# Designing a helical minibinder against FlgN

A phenylalanine on one of the target's helices is the landmark of this site, with leucines and methionines forming a nonpolar surface around it. The target is the flagellar protein FlgN from a Planctomycetales bacterium, and the sequence used may represent only one domain.

Target sequence: MMPHPLTAIDDRLADECIAHLARELSVLETQRATLLDVNAALLQHNVTRFEHAAARQDEAAEMGVQIREFRNRLMDRLADKLNMPAGDITLSSVAANLVGDRQQHLAELQSRLQTVAAEVMYLQRKSALVMQRAMLLFDHLIRDLTGETDAAECYDATGRIETSGRAAFVQTEC

The binder is a three-helix minibinder of 80 residues, starting from this sequence: MSDKEEVEELIEIIEEYLSKLKKIIDDDDDDDNDEEILEVLKELYWTVMFGLYRIAEKDEDDEVEEAIERIYEVFREIGG

Predicted complex (target, then binder):
């Protein structure tokens, strides 16, 4: 006797889930590749390579947003089929409704997604920390340069110099 | 090369750029100073970022923080 219809995913929807997870993995692998290139450009002291890799990373991040939106729509359809709230859908619950090769394939994709996502997070954190710290150092430098020149008059005229460090620097000429 | 020697080399390069920046600022001749100042600041920014990343690649958080504190002190001395 087959399982209750509301607990089973038909083959077409199952294949759609697998295809989607494969696309997610491809997007994450692209993100990993561009982040590796960003980090390589930093080690090579290569501004042009860094700027090119950063632009490619921005494009990869946009693909990530689009694939997330597609995933949300897919999960809504699964929730309807499984008679579950959308927030209760997990890859494990989808796998529980698959059998044989499809179940194995989905589990493999889930495992690979977790691994690549962790690598992406690690690589992104590494370069972002350095860039954030460099920006903070330069915010202080620019404030000190503008503050030493004629800060008292510029502060009174502009009001809030901290949020406009670059604009404040230009105003020092006044 | 040790992490300490790498930090010292970075600081020396930074001090060289800051000295150049100070000369440009003190030379109050014309409007071209703004472009020259921006170019020196841009090169200094990349020097700091590449230098810090190189230190961070060796994965000693204390060395990165020490380098940041030393750079901050050098920046403050030029400003004040």
């Amino acid at each position: 006797m087959m399982p209750h219809p509301l607990t089973a995913i038909d083959d077409r929807l199952a294949d759609e889930c697998i295809a989607h997870l494969a696309r997610e993995l491809s997007v994450l692998e692209t993100q990993r590749a561009t982040l590796l290139d960003v980090n390589a450009a930093l080690l090579q002291h290569n501004v042009t390579r860094f700027e090119h890799a950063a632009a490619r990373q921005d494009e990869a991040a946009e693909m990530g947003v689009q694939i997330r939106e597609f995933r949300n729509r897919l999960m809504d359809r699964l929730a309807d089929k499984l008679n579950m709230p959308a927030g209760d859908i997990t890859l494990s619950s989808v796998a529980a409704n698959l059998v044989g090769d499809r179940q194995q394939h989905l589990a493999e994709l889930q495992s690979r997604l977790q691994t690549v996502a962790a690598e992406v997070m690690y690589l992104q954190r590494k370069s972002a920390l350095v860039m954030q710290r460099a920006m903070l150092l330069f915010d202080h430098l620019i404030r000190d340069l503008t503050g030493e020149t004629d800060a008292a008059e510029c502060y009174d005229a502009t009001g809030r110099i901290e949020t406009s460090g670059r604009a404040a620097f230009v105003q020092t000429e006044c | 090369m040790s992490d300490k020697e790498e930090v010292e080399e970075l600081i020396e390069i930074i001090e060289e750029y800051l000295s150049k920046l100070k000369k440009i600022i003190d030379d109050d001749d014309d409007d071209d100073n703004d472009e020259e100042i921006l170019e020196v600041l841009k090169e200094l920014y990349w020097t700091v970022m590449f230098g810090l990343y190189r230190i961070a690649e060796k994965d000693e958080d204390d060395e990165v923080e020490e380098a940041i504190e030393r750079i901050y002190e050098v920046f403050r001395e030029i400003g004040g």

All structures and binding effects described here are computed, and none has been measured in a laboratory.

In the starting model, the binder's second and third helices meet that phenylalanine, target Phe138. Helix 2 also reaches target Leu42, Leu43 and His45, while helix 3 runs along target Arg133, Leu137 and Leu141. Each mutant carries one or more swaps in the binder and is compared with the current lead, the best design up to that point.

## 1. I78D

Binder Ile78, near the end of helix 3, only grazes target Leu145. The swap to aspartate is predicted to be strongly deleterious, so the starting design remains the current lead.

Asp78 finds no steady partner and the binder shifts. Its Leu41 gains target Phe138 and its Met49 gains target Val130, but its Val48 and Phe75 lose Phe138 and its Ile68 loses target Leu137. A charge may be poorly accommodated at this nonpolar edge.

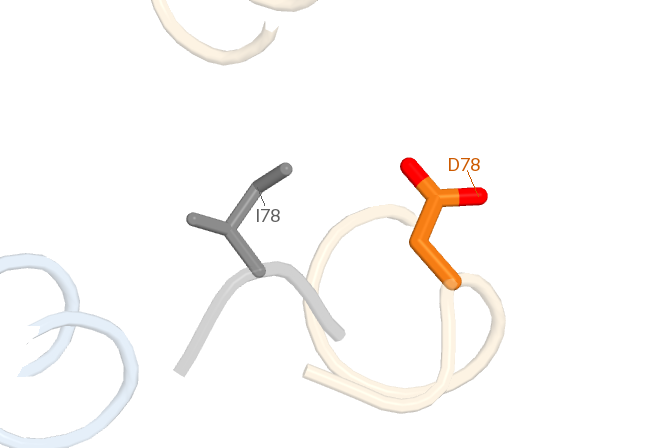
I78D, with the old binder laid onto the new pose, the old side chain gray and the new one orange; target residues, blue in close-ups, are too distant to be drawn here. Throughout, dashed lines are the polar contacts of just the one model drawn; the text goes by what most predictions agree on, which may be fewer bonds.

## 2. Y45V/I71G/I78N/G79Y

Binder Tyr45 in helix 2 rests against target Ala134 and Phe138. In helix 3, Ile71 meets target Leu137, while Ile78 and Gly79 brush target Leu145 and Asp144, respectively. Computed binding goes down sharply, and the mutant is dropped.

No reliable pose emerges. Shrinking positions 45 and 71 probably removes packing, and glycine may weaken the helix, but the individual effects cannot be separated.

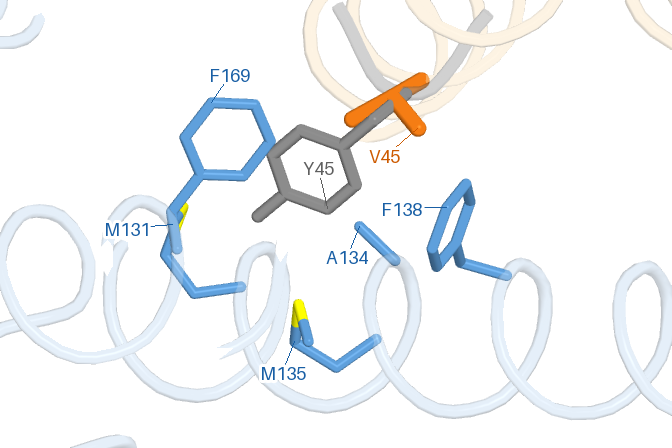
Y45V with target Met131, Ala134, Met135, Phe138 and Phe169.

## 3. Y45F/M49A/F50Q/D61E

Binder Tyr45 contacts target Ala134 and Phe138, and binder Met49 lies against target Leu42, Phe50, Met131 and Ala134. The binder's own Phe50 meets target Leu42, His45 and Val47, while its Asp61 has no steady partner. The combination is predicted to be beneficial and becomes the current lead.

Phe45 keeps the tyrosine's contacts and adds target Met131 and Met135, a nonpolar patch that plausibly prefers a ring without a hydroxyl. Ala49 touches the target only lightly, perhaps leaving room for binder Trp46, which gains target Leu42, His45 and Met131. Gln50 hydrogen-bonds to the backbone of target Leu43 and lies against that residue and His45. Glu61 stays unengaged. This mutant alone cannot divide the credit among the swaps.

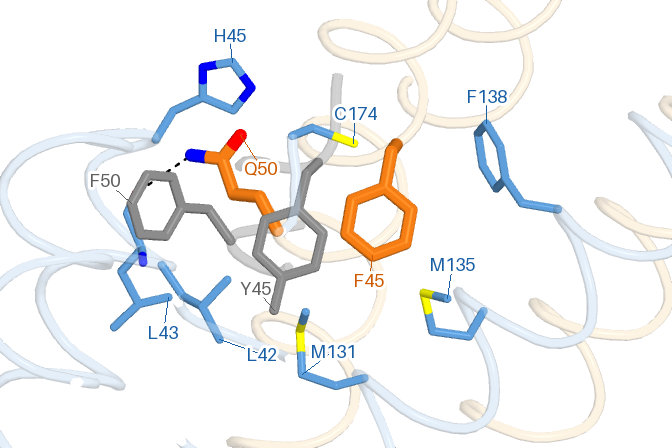
Y45F and F50Q with target Leu42, Leu43, His45, Met131, Met135 and Phe138.

## 4. L38M

Binder Leu38, early in helix 2, makes glancing contact with target Tyr155. Methionine is predicted to be neutral and is not kept. It brushes target Thr158 instead, apparently trading one marginal contact for another.

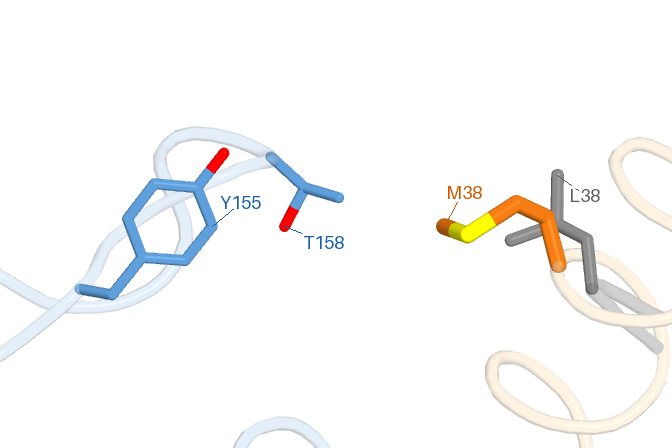
L38M with target Tyr155 and Thr158.

## 5. Y53M

Binder Tyr53 in helix 2 hydrogen-bonds to target Asn39 and sits among target Asn39, Leu42, Leu43, Lys126 and Val130. The swap to methionine is predicted to stabilize the complex, and it joins the swaps of mutant 3 in the current lead.

Met53 gives up the hydrogen bond but keeps the same neighbors. The contacts alone do not explain the gain, though a slim, flexible side chain may fit this pocket better than a rigid ring.

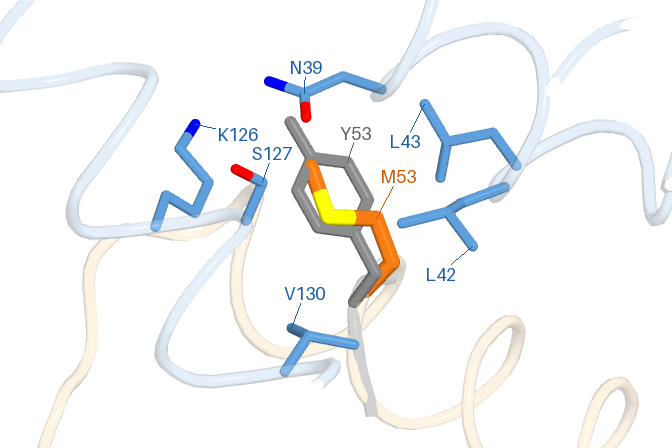
Y53M with target Asn39, Leu42, Leu43, Lys126, Ser127 and Val130.

## 6. E65D

Binder Glu65 in helix 3 forms a salt bridge with target Arg133. With the shorter aspartate, predicted binding is essentially unchanged, and the current lead keeps glutamate.

The salt bridge survives, and another appears between binder Glu61 and target Arg125. The long, flexible Arg133 can probably reach either acid.

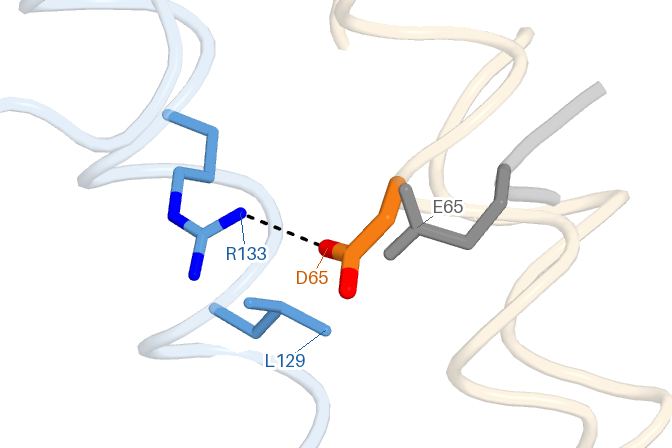
E65D with target Leu129 and Arg133.

## 7. L38M/L44F/Q50F/G79A

Binder Leu38 now rests on target Thr158, and binder Leu44 on target Phe138. The binder's Gln50 hydrogen-bonds to the target's Leu43 backbone, and its Gly79 skims target Asp144. Together the swaps are predicted to be highly damaging, and none is retained.

Phe44 reaches target Phe138 and Leu141, while Met38 and Ala79 make no steady contact. Binder Phe50 meets target Leu42, His45 and Val47 without the hydrogen bond, and binder Trp46 loses Leu42 and His45. Competition between these rings may contribute, as may extra bulk at position 44, since binder Val48 also loses target Phe138.

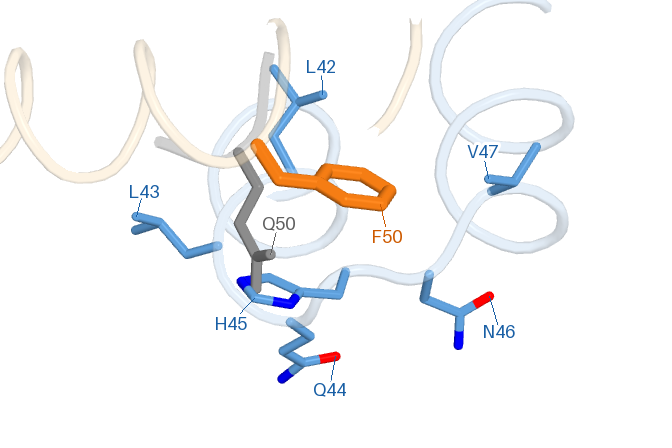
Q50F with target Leu42 through Val47.

## 8. D34R

Binder Asp34 in helix 2 has no lasting contact with the target. Reversing its charge is predicted to be tolerated, with no clear gain, so the current lead stands. Arg34 also lacks a partner, which likely explains the indifference.

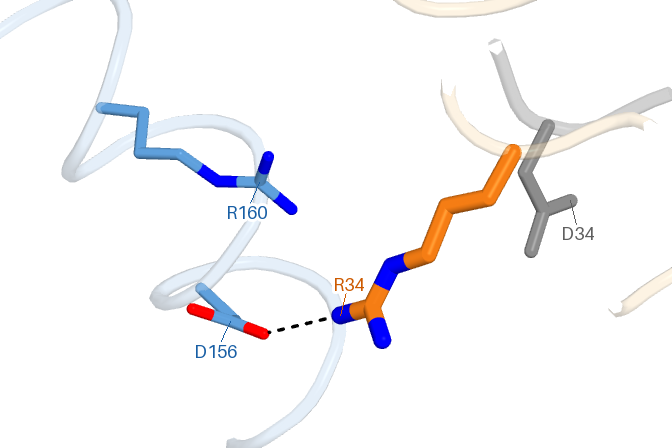
D34R with target Asp156 and Arg160.

## 9. L44M/F45V/W46M/A49V

In binder helix 2, Leu44 touches target Phe138, and Phe45 covers target Met131, Ala134, Met135 and Phe138. Binder Trp46 spans target Leu42, His45, Val47, Phe50 and Met131, while binder Ala49 grazes target Leu42, Val130 and Met131. Predicted binding is reduced, and the mutant is set aside.

Met44 keeps its contact and Val49 packs more closely. However, Val45 retains only target Phe138, and Met46 loses target Phe50 and Met131. Removing the aromatic surfaces is a likely cost, although no swap is isolated.

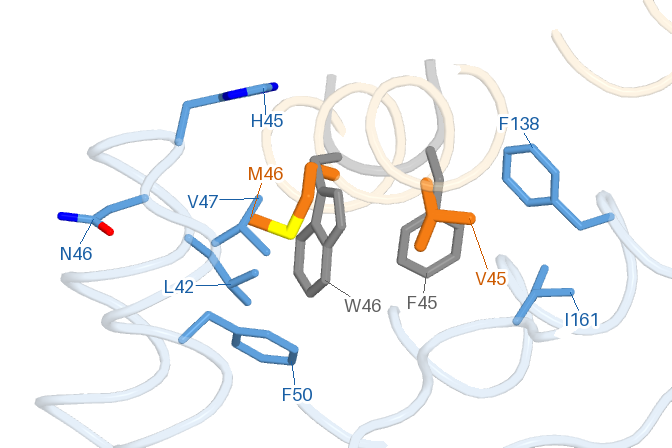
W46M and F45V with target Leu42, His45, Val47, Phe50 and Phe138.

## 10. Q50F

Binder Gln50 lies against target Leu43 and His45 and hydrogen-bonds to the Leu43 backbone. Restoring the original phenylalanine is predicted to destabilize the complex, so glutamine stays.

The ring contacts target Leu42 and His45, the very residues that binder Trp46 now loses, and the hydrogen bond disappears. This single swap suggests that glutamine serves both to satisfy a backbone polar group and to leave space for the tryptophan.

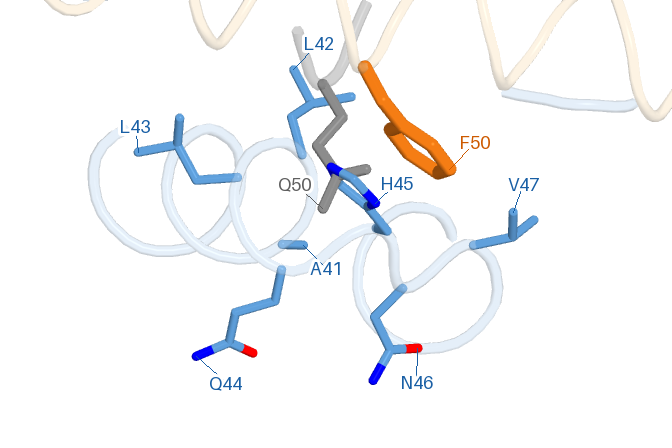
Q50F with target Ala41 through Val47.

## 11. L21Q/I68K/Y72F/F75Y

Binder Leu21 in helix 1 just reaches target Leu145. In helix 3, Ile68, Tyr72 and Phe75 all meet target Leu137. Ile68 also touches target Arg133, Tyr72 touches target His140, and Phe75 touches target Phe138 and Leu141. These swaps are predicted to be severely deleterious and are discarded.

The binder cannot be placed with confidence. Adding a charge and polar groups to a largely nonpolar face is a plausible cause, especially with Lys68 near target Arg133.

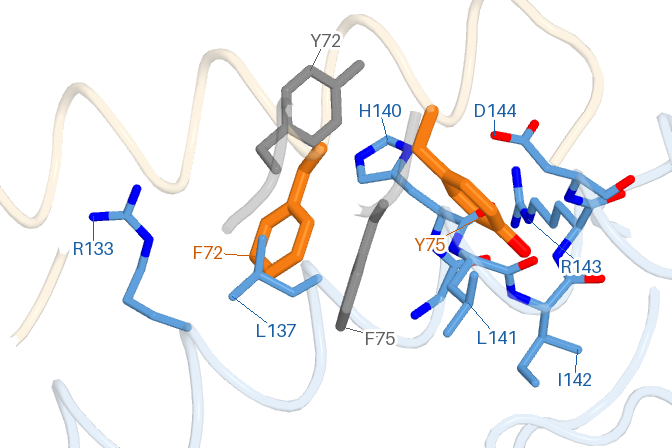
F75Y and Y72F, laid onto the earlier design's pose, with target Arg133, Leu137, His140, Leu141 and Asp144.

## 12. M53L

Binder Met53 occupies the pocket formed by target Asn39, Leu42, Leu43, Lys126 and Val130. With leucine there, computed binding goes down steeply, and methionine is retained.

Leu53 touches the same residues, but its surroundings change. Binder Trp46, Gln50 and Glu57 lose their packing against target Met131, His45 and Leu43, respectively, while binder Ala49 gains target Leu42. Branched leucine, like the earlier rigid tyrosine, may fit less readily than unbranched methionine. Similar size and hydrophobicity do not make side chains interchangeable.

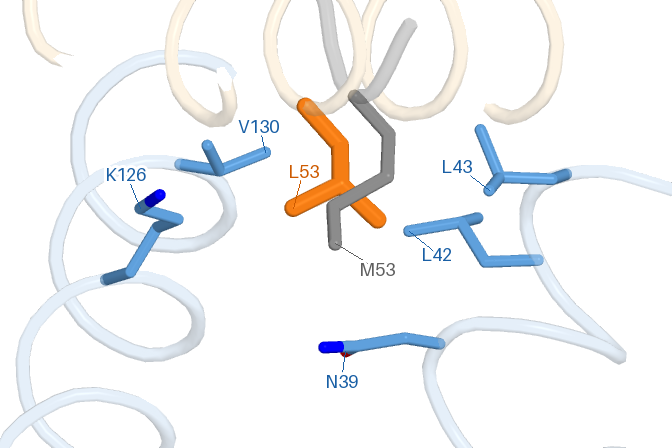
M53L with target Asn39, Leu42, Leu43, Lys126 and Val130.

## 13. F45V/Q50Y/E57I/I68T

Binder Phe45 covers the target patch from Met131 to Phe138. The binder's Gln50 and Glu57 both meet target Leu43, and its Ile68 leans on target Arg133 and Leu137. The mutant is predicted to destabilize the complex greatly and is not adopted.

Its pose is too uncertain to assign contacts. Smaller side chains at 45 and 68 may sacrifice packing, while tyrosine at 50 could share the drawbacks of phenylalanine.

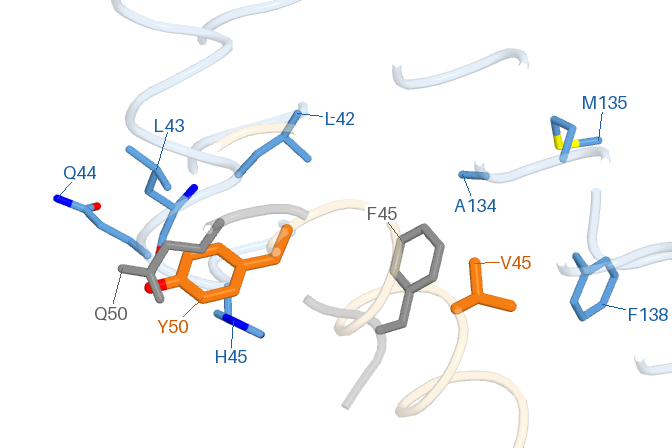
Q50Y and F45V with target Leu42, Leu43, His45, Ala134, Met135 and Phe138.

## 14. L52F

Binder Leu52 in helix 2 sits against target Val130. Enlarging it to phenylalanine is predicted to be neutral, leaving the current lead in place.

Phe52 adds target Arg133, Ala134 and Leu137. Other contacts come and go: binder Val48 trades target Phe138 for Ala134, binder Ile68 loses target Leu137, and binder Asp59 loses its hydrogen bond to target Tyr122. The gains and losses may simply cancel.

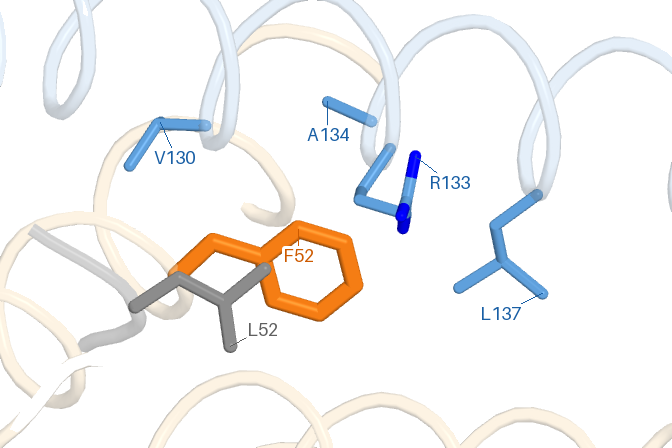
L52F with target Val130, Arg133, Ala134 and Leu137.

## 15. L41I/L44K/F45W/A49N

Binder Leu41 lightly touches target Phe138, Leu141, Leu145 and Thr158. Farther along helix 2, Leu44 and Phe45 press against target Phe138, and Ala49 skims target Leu42, Val130 and Met131. Predicted binding is greatly reduced, so none of these swaps goes forward.

There is no dependable model of the complex. Lysine and asparagine would face nonpolar surface and tryptophan might crowd position 45, but any of these could be responsible.

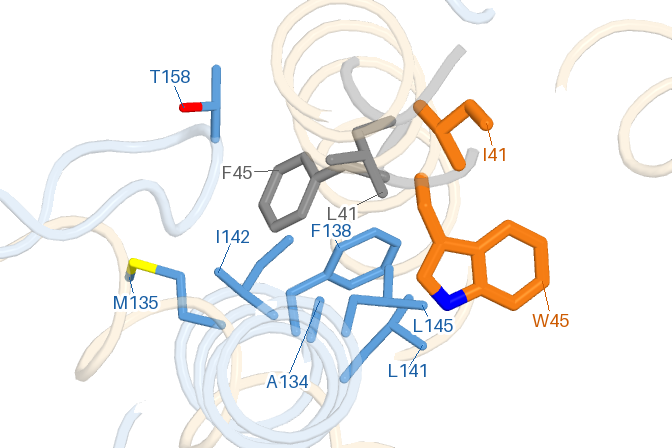
F45W and L41I, laid onto the earlier design's pose, with target Ala134, Met135, Phe138, Leu141, Leu145 and Thr158.

## 16. E6I/E15K/I37K/Q50F

Binder Glu6 and Glu15 in helix 1 and Ile37 in helix 2 have no steady partners on the target, whereas Gln50 engages target Leu43 and His45. The set is predicted to be damaging, and the current lead holds.

The new residues at 6, 15 and 37 remain unengaged. Binder Phe50 meets target Leu42, His45 and Val47, the hydrogen bond is lost, and binder Trp46 again loses Leu42 and His45. The resemblance to mutant 10 suggests that Q50F accounts for much of the effect.

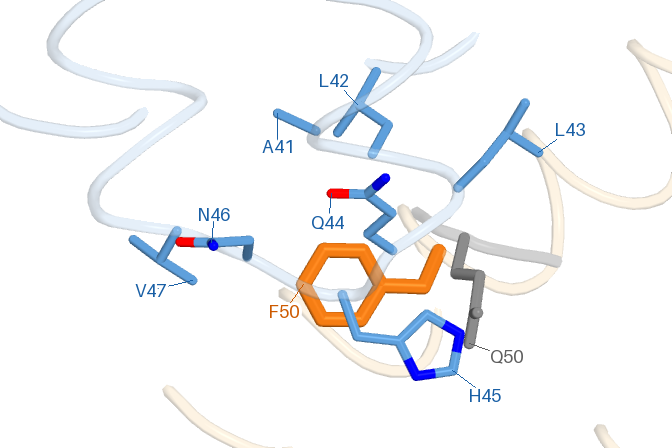
Q50F beside the target segment from Ala41 to Val47.

## 17. L52K/M53F/D59G/I68N

Binder Leu52 touches target Val130, and Met53 fills the adjoining pocket. Asp59, in a binder loop, hydrogen-bonds to target Tyr122 and forms a salt bridge with target Lys126. Binder Ile68 meets target Arg133 and Leu137. Computed binding goes far down, and the mutant is rejected.

No trustworthy pose is found. Polar residues at nonpolar contacts, a rigid ring at 53 and removal of the loop's acid could each contribute.

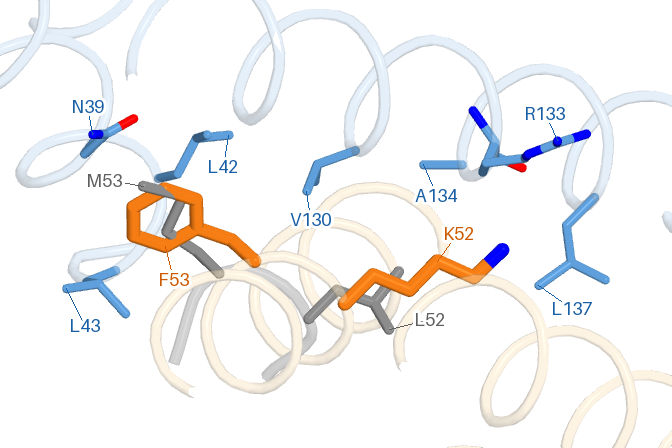
M53F and L52K with target Asn39, Leu42, Leu43, Val130, Arg133 and Leu137.

## 18. L38P

Binder Leu38 rests against Thr158 in a target loop. Proline leaves predicted binding about the same and is not carried forward.

Pro38 makes no steady contact, which suggests, as methionine did, that this position contributes little. Proline often disrupts helices, but may be accommodated this near the start of helix 2.

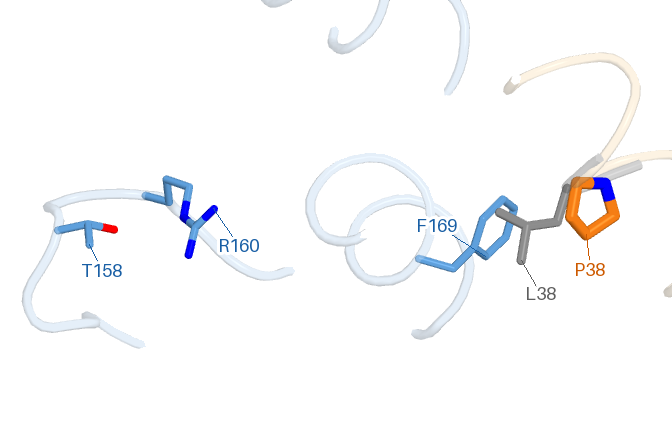
L38P with target Thr158, Arg160 and Phe169.

## The final design and what the target wants

The best design overall is mutant 5, which carries Y45F/M49A/F50Q/Y53M/D61E. Its predicted binding is greatly improved over the start, and its interface is modelled with confidence.

Final sequence: MSDKEEVEELIEIIEEYLSKLKKIIDDDDDDDNDEEILEVLKELFWTVAQGLMRIAEKDEEDEVEEAIERIYEVFREIGG

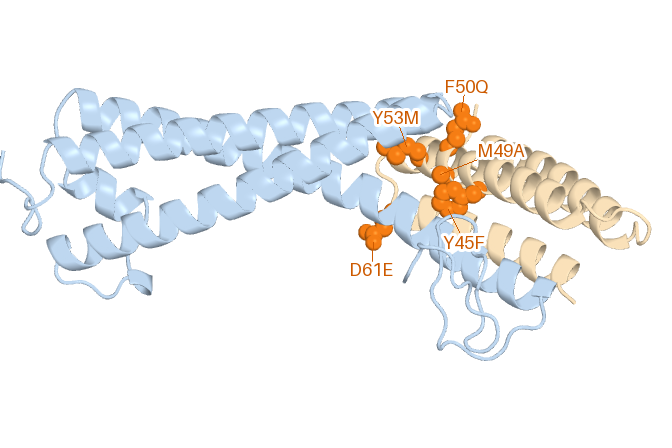
The whole final complex, with the target pale blue, the binder pale orange and the side chains that differ from the start as orange spheres.

The predictions favor a binder whose second helix presents aromatic side chains at 45 and 46: phenylalanine for the target patch of Met131, Ala134, Met135 and Phe138, and tryptophan for the region around target Leu42 and His45. A small alanine at 49 accompanies them, although these positions are only ever changed in combination. Single swaps give firmer support to glutamine at 50, which hydrogen-bonds to the target's Leu43 backbone, and to flexible methionine at 53, preferred over both tyrosine and leucine.

On binder helix 3, the favored design keeps Ile68, Ile71, Tyr72 and Phe75 as a largely nonpolar face over target Leu137. At the rim, binder Asp59 pairs with target Lys126, and either acid at 65 pairs with target Arg133. Binder positions 34, 38 and 52 accept the single swaps tried without a clear predicted gain.

The predictions argue against phenylalanine at 50, leucine at 53 and aspartate at 78. They also disfavor combinations that shrink the aromatics of helix 2 or place polar and charged side chains at positions 44, 49, 52 and 68.